This site on a sulfurtransferase from a Rhodospirillaceae bacterium poses a problem of mixed chemistry. Nonpolar side chains lie among acids, bases and exposed backbone, so a binder must cover the greasy patches without stranding the polar groups beside them. Our binder is a nanobody, with residues numbered sequentially along each chain. Nothing here has been measured: every structure and effect is a prediction.

Target sequence: MKSIAPAAALKLITAKTAMMIDVREADEYDYENIPGSLLQSLSFFDAELFPDLKDKTLIIMCKAGMRSAAVIKQLEEVGYSDIYNLEGGIVAWEEAKFETEGKKYEALDYQI

Starting binder: QVQLQESGGGLVEAGGSLRLSCLGSGLTFSNYEMGWFRQAPGKEREFVASIYSGGDLTNYADSVKGRFTISRDNAKNTVYLQMSSLKPEDTAVYYCAGFGFFDPVVWGQGTQVTVSS

This is the structural model for those sequences.
Amino acid sequence: MKSIAPAAALKLITAKTAMMIDVREADEYDYENIPGSLLQSLSFFDAELFPDLKDKTLIIMCKAGMRSAAVIKQLEEVGYSDIYNLEGGIVAWEEAKFETEGKKYEALDYQI
Amino acid sequence: QVQLQESGGGLVEAGGSLRLSCLGSGLTFSNYEMGWFRQAPGKEREFVASIYSGGDLTNYADSVKGRFTISRDNAKNTVYLQMSSLKPEDTAVYYCAGFGFFDPVVWGQGTQVTVSS
């Protein structure tokens, strides 16, 4: 299974040469996500119904890399080969001080 | 209340080996994915390795693959990092980390590893 560090992943998604797919739950994504990532929750994941993206470079991510590894194993079984696990998930992304977005940044200002 | 405490750091010559341990308290260890991060002087904290709650799945940063092994003993609330073929570039403070699905990351205090050339 191939993996990619956050700094290298950032270069690829900024250059629009890779797609980042977040396999966490929707409430995790809404609270905090990597800008430009697409939500495809593991709990609804079916490799037979997953969009045909075999011609794209994919970076699969979750909290710390475990859920994304499970998704990658299933996608490799159906012919994906240009696919990477984000090393350490969003935790490693935040530790690298890279940007995130979501309700995390709005909650304190929503009081009346 | 959850706490993590690392041990096993120290000074070692290049090519040498060390084993780090991380003891957890105040949590049901088997409910957590566990991992190791490291922070070199002047750099941000970076991912090293992670291990699934059952111990059957592991991930490694490319920089440590084939040299480092993560393992866990849930009965002892302990996670390990076996480091071998150490390089000066591995010099850092090593942090144990615990991840629940929706819980904040739990960090240890860190243990210094220094690899001399």
């Amino acid at each position: 299974m191939k993996s990619i560090a956050p700094a290298a992943a950032l270069k690829l998604i900024t250059a629009k040469t890779a797609m980042m797919i977040d396999v966490r739950e929707a409430d995790e994504y809404d609270y905090e996500n990597i800008p430009g990532s697409l939500l495809q929750s593991l709990s609804f994941f079916d490799a037979e119904l997953f969009p045909d993206l075999k011609d794209k470079t994919l970076i699969i991510m979750c909290k710390a890399g475990m859920r994304s590894a499970a998704v990658i194993k299933q996608l490799e079984e159906v012919g994906y080969s240009d696919i990477y696990n984000l090393e350490g998930g969003i935790v490693a992304w935040e530790e690298a001080k890279f940007e995130t977005e979501g309700k995390k940044y709005e909650a304190l200002d929503y009081q009346i | 209340q959850v706490q993590l405490q690392e041990s096993g750091g120290g000074l070692v010559e290049a090519g040498g080996s060390l084993r780090l341990s991380c003891l957890g308290s105040g949590l049901t260890f088997s409910n957590y994915e566990m991992g190791w991060f490291r922070q070199a002087p002047g750099k941000e904290r970076e991912f090293v390795a992670s291990i699934y709650s059952g111990g059957d799945l592991t991930n490694y940063a490319d920089s440590v693959k084939g040299r480092f092994t993560i393992s866990r003993d849930n009965a002892k609330n302990t996670v390990y990092l076996q480091m071998s073929s150490l390089k000066p570039e591995d010099t850092a403070v090593y942090y144990c980390a615990g991840f629940g699905f929706f819980d904040p990351v739990v960090w240890g205090q860190g243990t210094q590893v220094t690899v001399s050339s």

At the outset, binder Glu33, Tyr52 and Asn59 gather around target Met66. Binder Phe37, Phe99, Val105 and Trp107 cover target Val91, while CDR3 also reaches the target's acidic Glu25, Asp27 and Glu28. We compare each design with the parent, the best design so far.

## Design 1: position 52

The p.Tyr52Lys mutation is predicted to compromise affinity severely. The parent's CDR2 tyrosine rests against target Met66, whereas the lysine variant has no reliable docked structure. A positive charge near target Arg67 may be unwelcome. We keep the starting design.

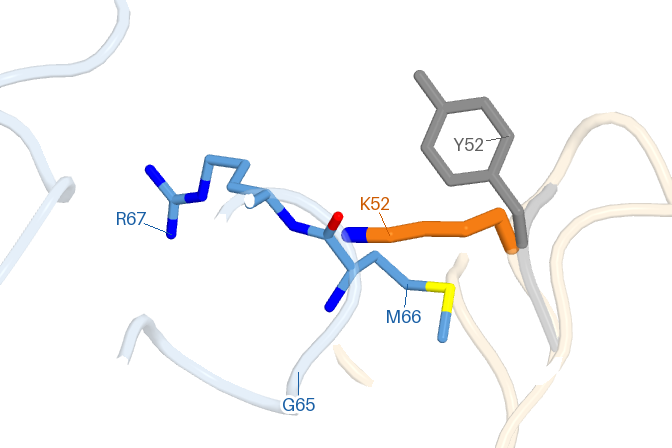
p.Tyr52Lys overlaid on the parent's pose near target Gly65, Met66 and Arg67, with the old side chain gray, the new one orange and target residues blue. Throughout, dashed lines are the polar contacts of just the one model drawn; some don't hold up in repeat predictions, and the text doesn't count them.

## Design 2: position 52

With p.Tyr52Asp, the binder is predicted to hold the target more tightly. Aspartate touches target Met66 just as tyrosine does, so contacts do not explain the gain. Given the lysine result, negative charge may suit the neighborhood of target Arg67, although no salt bridge appears. This becomes the parent.

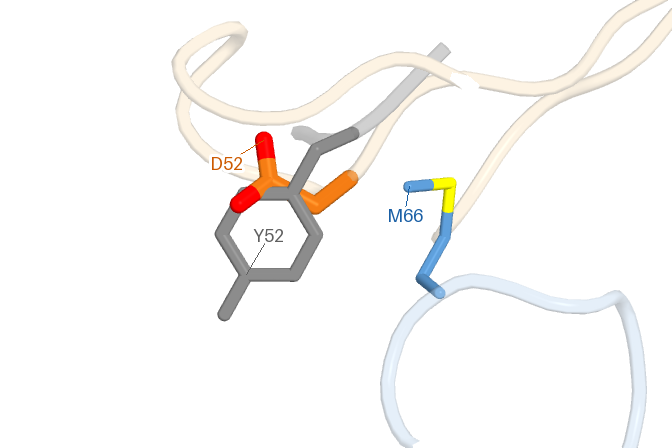
p.Tyr52Asp beside target Met66.

## Design 3: positions 33 and 52

For p.Glu33Leu/p.Asp52Glu, the computed binding verdict is much worse. Both parent residues lie against target Met66, and the variant cannot be placed with confidence. One mutation removes a CDR1 charge and the other lengthens a CDR2 acid, and we cannot apportion the damage. Neither is kept.

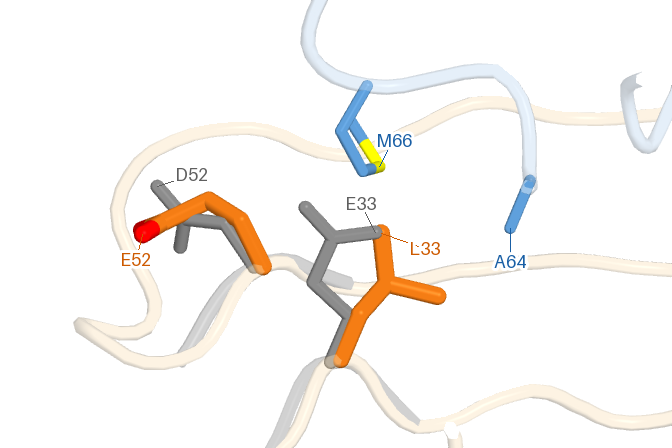
p.Glu33Leu/p.Asp52Glu overlaid on the parent's pose near target Ala64 and Met66.

## Design 4: position 33

The p.Glu33Met mutant is classed as strongly affinity-reducing in the prediction. Methionine looks a natural partner for target Met66, yet no dependable pose emerges. The glutamate apparently supplies something beyond nonpolar contact, so it stays.

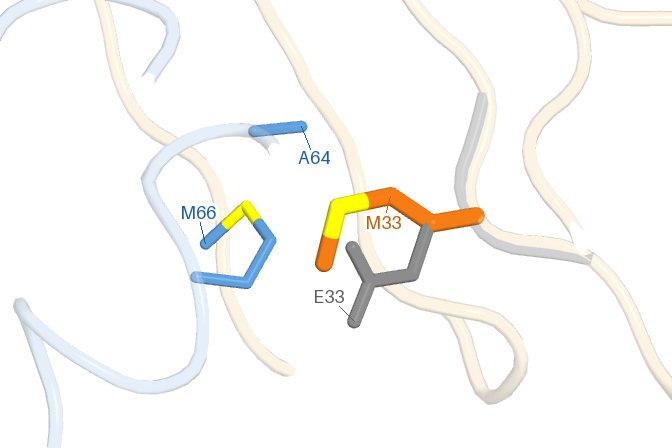
p.Glu33Met overlaid on the parent's pose near target Ala64 and Met66.

## Design 5: positions 57, 101 and 102

Swap in p.Leu57Met/p.Phe101Ile/p.Phe102Tyr and we expect a stronger binder. In CDR2, Met57 settles against target Met66, which leucine only grazes. In CDR3, residue 101 trades ring contact with target Glu25 and Glu28 for a backbone hydrogen bond to target Lys63.

Binder Tyr102 keeps the contact with target Asp27 and Glu28 and adds a hydrogen bond to Asp27. A hydroxyl suits a carboxylate, but no single mutation can claim the gain. All three enter the parent.

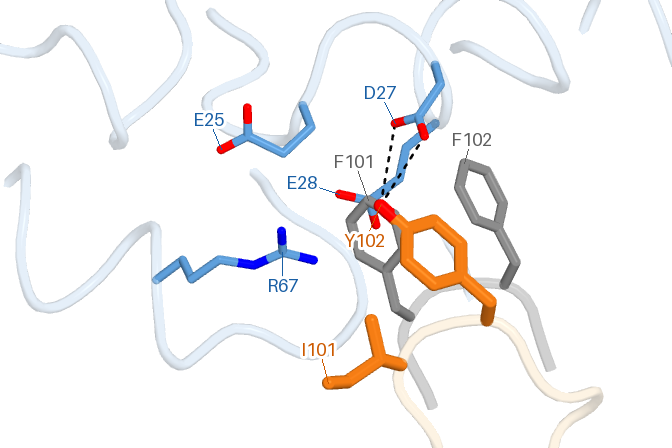
p.Phe101Ile and p.Phe102Tyr with target Glu25, Asp27, Glu28 and Arg67.

## Design 6: position 33

The p.Glu33Tyr mutation is predicted to cut affinity sharply. Tyrosine still meets target Met66, and binder Met57 even gains contact with target Ala70, so lost packing is no explanation. Leucine, methionine and tyrosine all lack the carboxylate, which suggests that charge matters here. Glu33 remains.

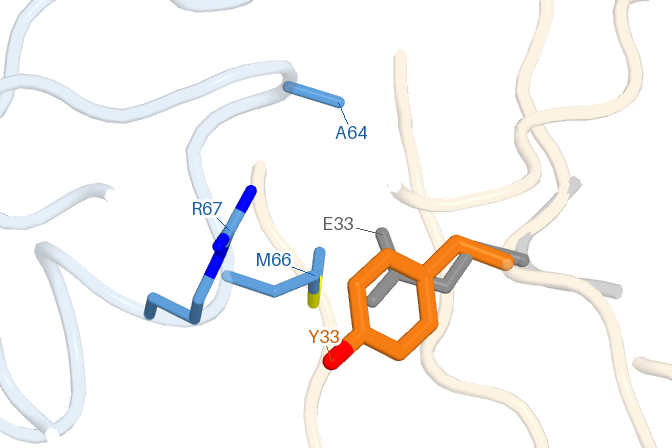
p.Glu33Tyr with target Ala64, Met66 and Arg67.

## Design 7: position 99

With p.Phe99Ala, modelled binding is far looser. The CDR3 phenylalanine spans target Ala64 and Val91, while alanine touches only target Lys63. Binder Met57 also shifts from target Met66 to Ala69 and Ala70, and binder Phe37 leaves target Glu95. Removing the ring seems to unseat the wider interface, and the parent stands.

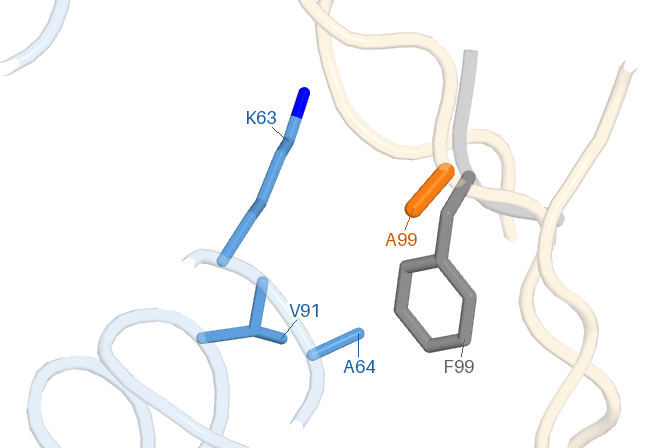
p.Phe99Ala with target Lys63, Ala64 and Val91.

## Design 8: position 99

For p.Phe99His, the predicted verdict on binding is far worse, and no trustworthy complex forms in the model. Histidine offers a ring, but a smaller, more polar one. Together with alanine, it suggests that target Ala64 and Val91 need a large nonpolar partner. We retain Phe99.

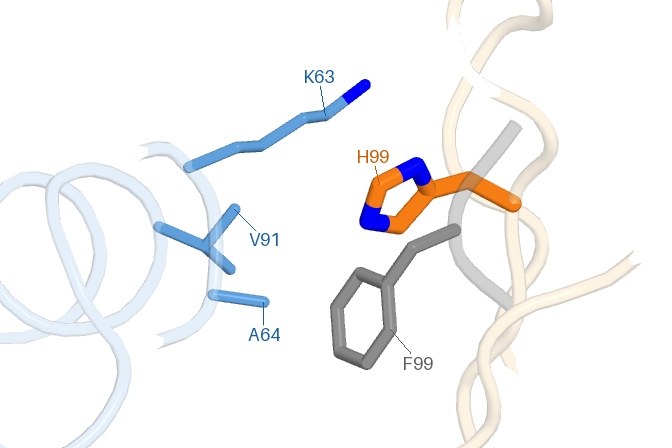
p.Phe99His overlaid on the parent's pose near target Lys63, Ala64 and Val91.

## Design 9: position 103

The p.Asp103Ser mutant is computed to be roughly affinity-neutral. Both residues hydrogen-bond to target Lys63 through the CDR3 backbone, which plausibly makes the side-chain charge dispensable. With no clear gain, the parent is unchanged.

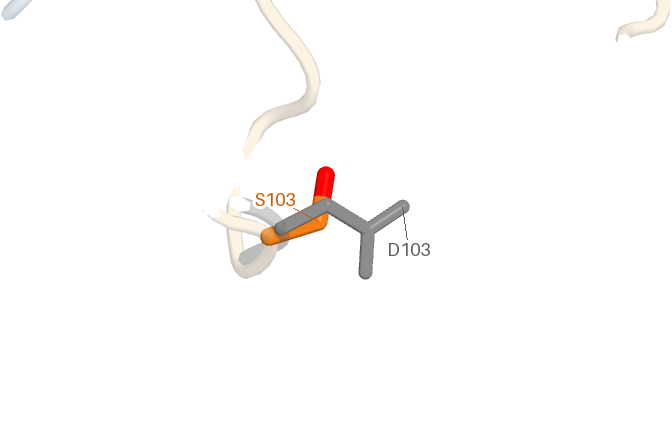
p.Asp103Ser, with no target residue close enough to be drawn.

## Design 10: position 50

Introduce p.Ser50Phe and the predicted result is a much weaker binder. The CDR2 serine only brushes target Ala64 and Met66. Phenylalanine reaches Met66, but binder Asn59 loses both its contact there and its hydrogen bond to the backbone of target Gly65. The ring probably crowds this corner, and it is not kept.

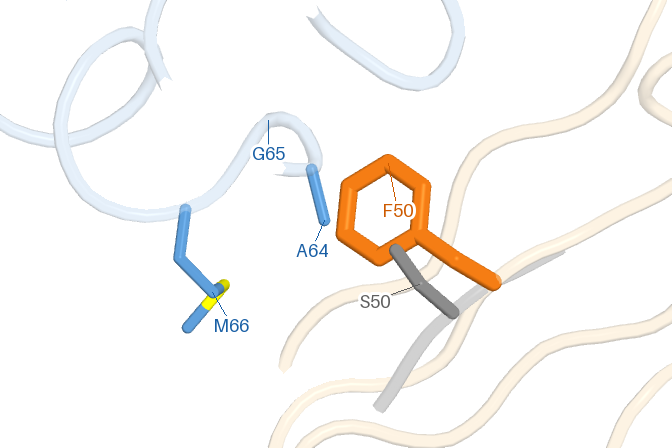
p.Ser50Phe with target Ala64, Gly65 and Met66.

## Design 11: positions 101 and 103

The p.Ile101Phe/p.Asp103Glu mutations are expected to leave affinity about where it is. Binder Glu103 preserves the backbone bond to target Lys63, while Phe101 gives up the one Ile101 makes and merely skims target Glu25, Glu28 and Arg67. Unless the effects cancel, Ile101 is not essential to the gain in design 5. The parent stays.

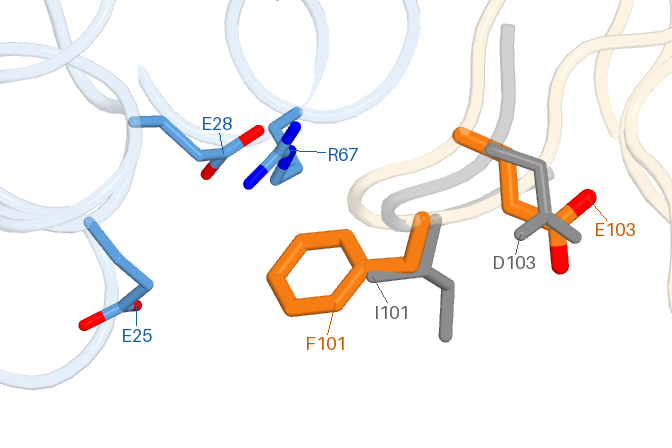
p.Ile101Phe/p.Asp103Glu with target Glu25, Glu28 and Arg67.

## Design 12: positions 101 and 105

With p.Ile101Tyr/p.Val105Gln, the binder is predicted to grip more loosely. Tyr101 exchanges the backbone bond to target Lys63 for contact with target Glu25 and Glu28. Gln105 still meets target Val91, and binder Met57 loses target Met66. Since position 101 appears to tolerate a ring, the polar amide against valine is a reasonable suspect, though it is not tested alone. Both are dropped.

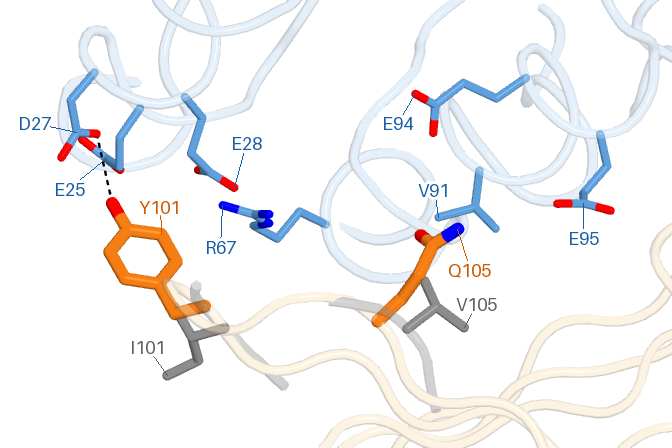
p.Ile101Tyr/p.Val105Gln with target Glu25, Asp27, Glu28, Arg67, Val91, Glu94 and Glu95.

## Design 13: position 105

For p.Val105Phe, computed binding worsens greatly. Contact with target Val91 persists, and binder Met57 and Ile101 pick up target Ala69 and Arg67, respectively, so contacts alone do not account for the loss. Phenylalanine and glutamine are both larger than valine, hinting that space is tight. Val105 stays.

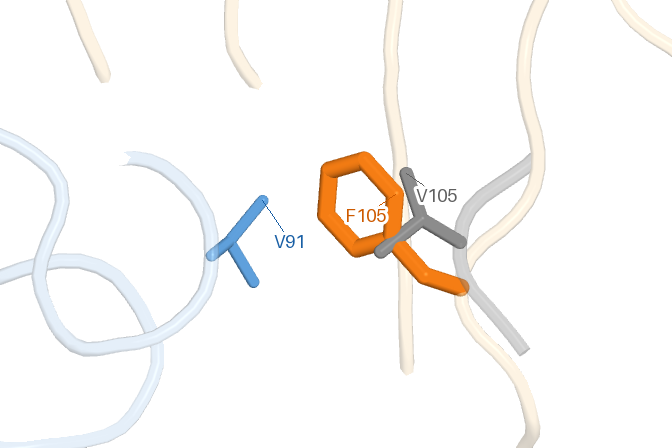
p.Val105Phe beside target Val91.

## Design 14: positions 52 and 102

The prediction classes p.Asp52Tyr/p.Tyr102Phe as strongly affinity-reducing. Tyr52 still touches target Met66, but Phe102 loses target Asp27, hydrogen bond included, and keeps only Glu28. Binder Met57 also leaves Met66, and binder Asn59 loses its bond to target Gly65. The result fits a role for both the acid and the hydroxyl without separating them. We keep the parent.

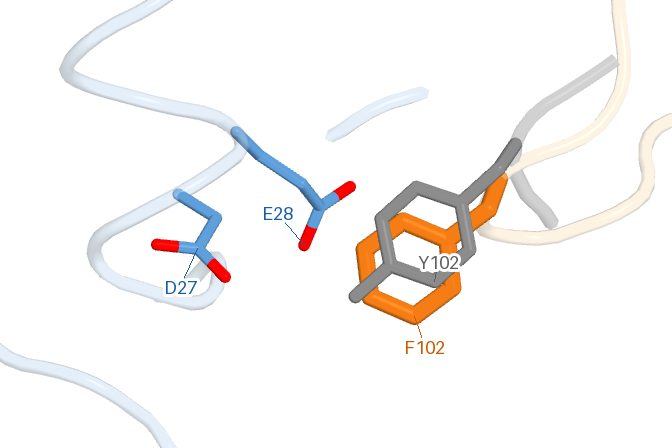
p.Tyr102Phe with target Asp27 and Glu28.

## Design 15: position 51

Substitute p.Ile51Thr and the binder is expected to bind much like the parent. Either CDR2 side chain sits at the very fringe of target Met66, so the added polarity probably has little to act on. The mutation is not carried forward.

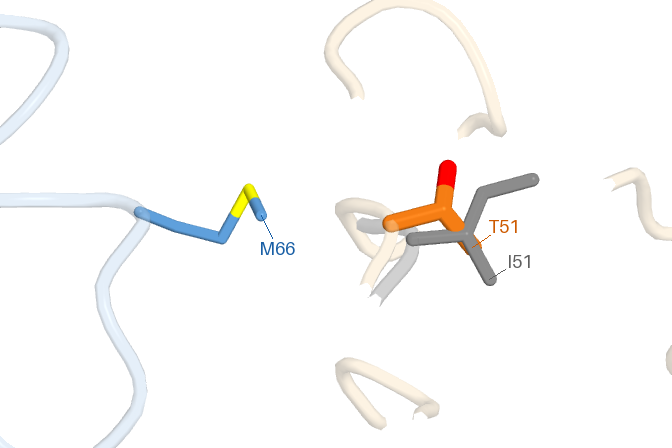
p.Ile51Thr near target Met66.

## Design 16: positions 50 and 59

The p.Ser50Val/p.Asn59Gln mutations are predicted to boost affinity. Val50 engages target Met66 with far less bulk than phenylalanine. The longer Gln59 keeps Met66, adds target Ala69, and hydrogen-bonds to target Asn85 instead of the Gly65 backbone. Binder Asp52 no longer touches Met66. Snugger packing may explain the gain, but the credit belongs to the pair, and both are adopted.

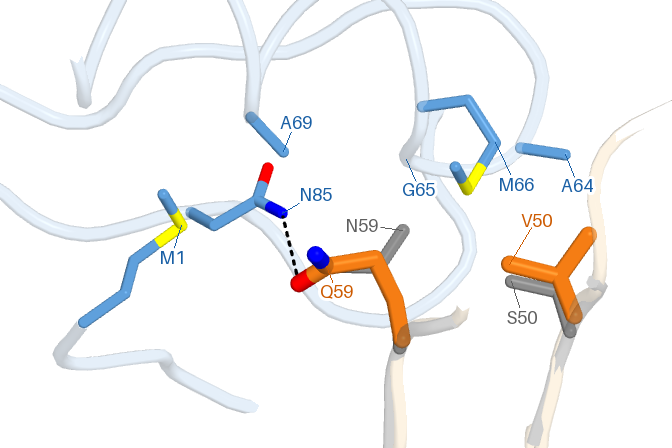
p.Ser50Val/p.Asn59Gln with target Met1, Ala64, Gly65, Met66, Ala69 and Asn85.

## The resulting binder

The best design overall is design 16, which carries p.Ser50Val/p.Tyr52Asp/p.Leu57Met/p.Asn59Gln/p.Phe101Ile/p.Phe102Tyr. It is predicted to bind far better than the starting nanobody, with a confidently modelled interface.

Final binder: QVQLQESGGGLVEAGGSLRLSCLGSGLTFSNYEMGWFRQAPGKEREFVAVIDSGGDMTQYADSVKGRFTISRDNAKNTVYLQMSSLKPEDTAVYYCAGFGIYDPVVWGQGTQVTVSS

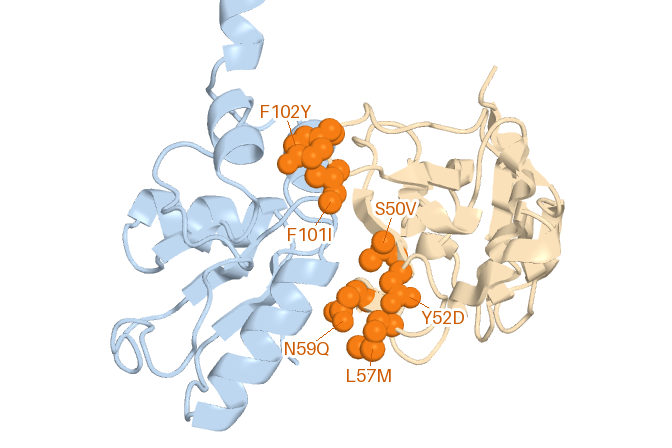
The whole final complex, with the target pale blue, the binder pale orange and side chains that differ from the start as orange spheres.

## What this target wants

Around target Met66, the predictions favor moderately sized side chains at binder Val50, Met57 and Gln59, with the acids Glu33 and Asp52 nearby. At target Val91, they favor a large nonpolar ring at binder position 99 and a compact valine at 105. Target Asp27 appears suited to the hydrogen-bond donor on binder Tyr102. Target Lys63 is held by CDR3 backbone, leaving some side-chain freedom at binder positions 101 and 103.

The binder's framework completes the interface, although no mutation tests it. Phe37 and Trp107 cover target Val91, Phe47 lies on target Glu87 and Gly88, and Arg45 forms a salt bridge with target Glu95.

In the binder, the predictions argue against uncharged replacements for Glu33, lysine at 52, a small or polar residue at 99, and phenylalanine at 50 or 105. They favor matching size and charge to each spot over simply adding contact.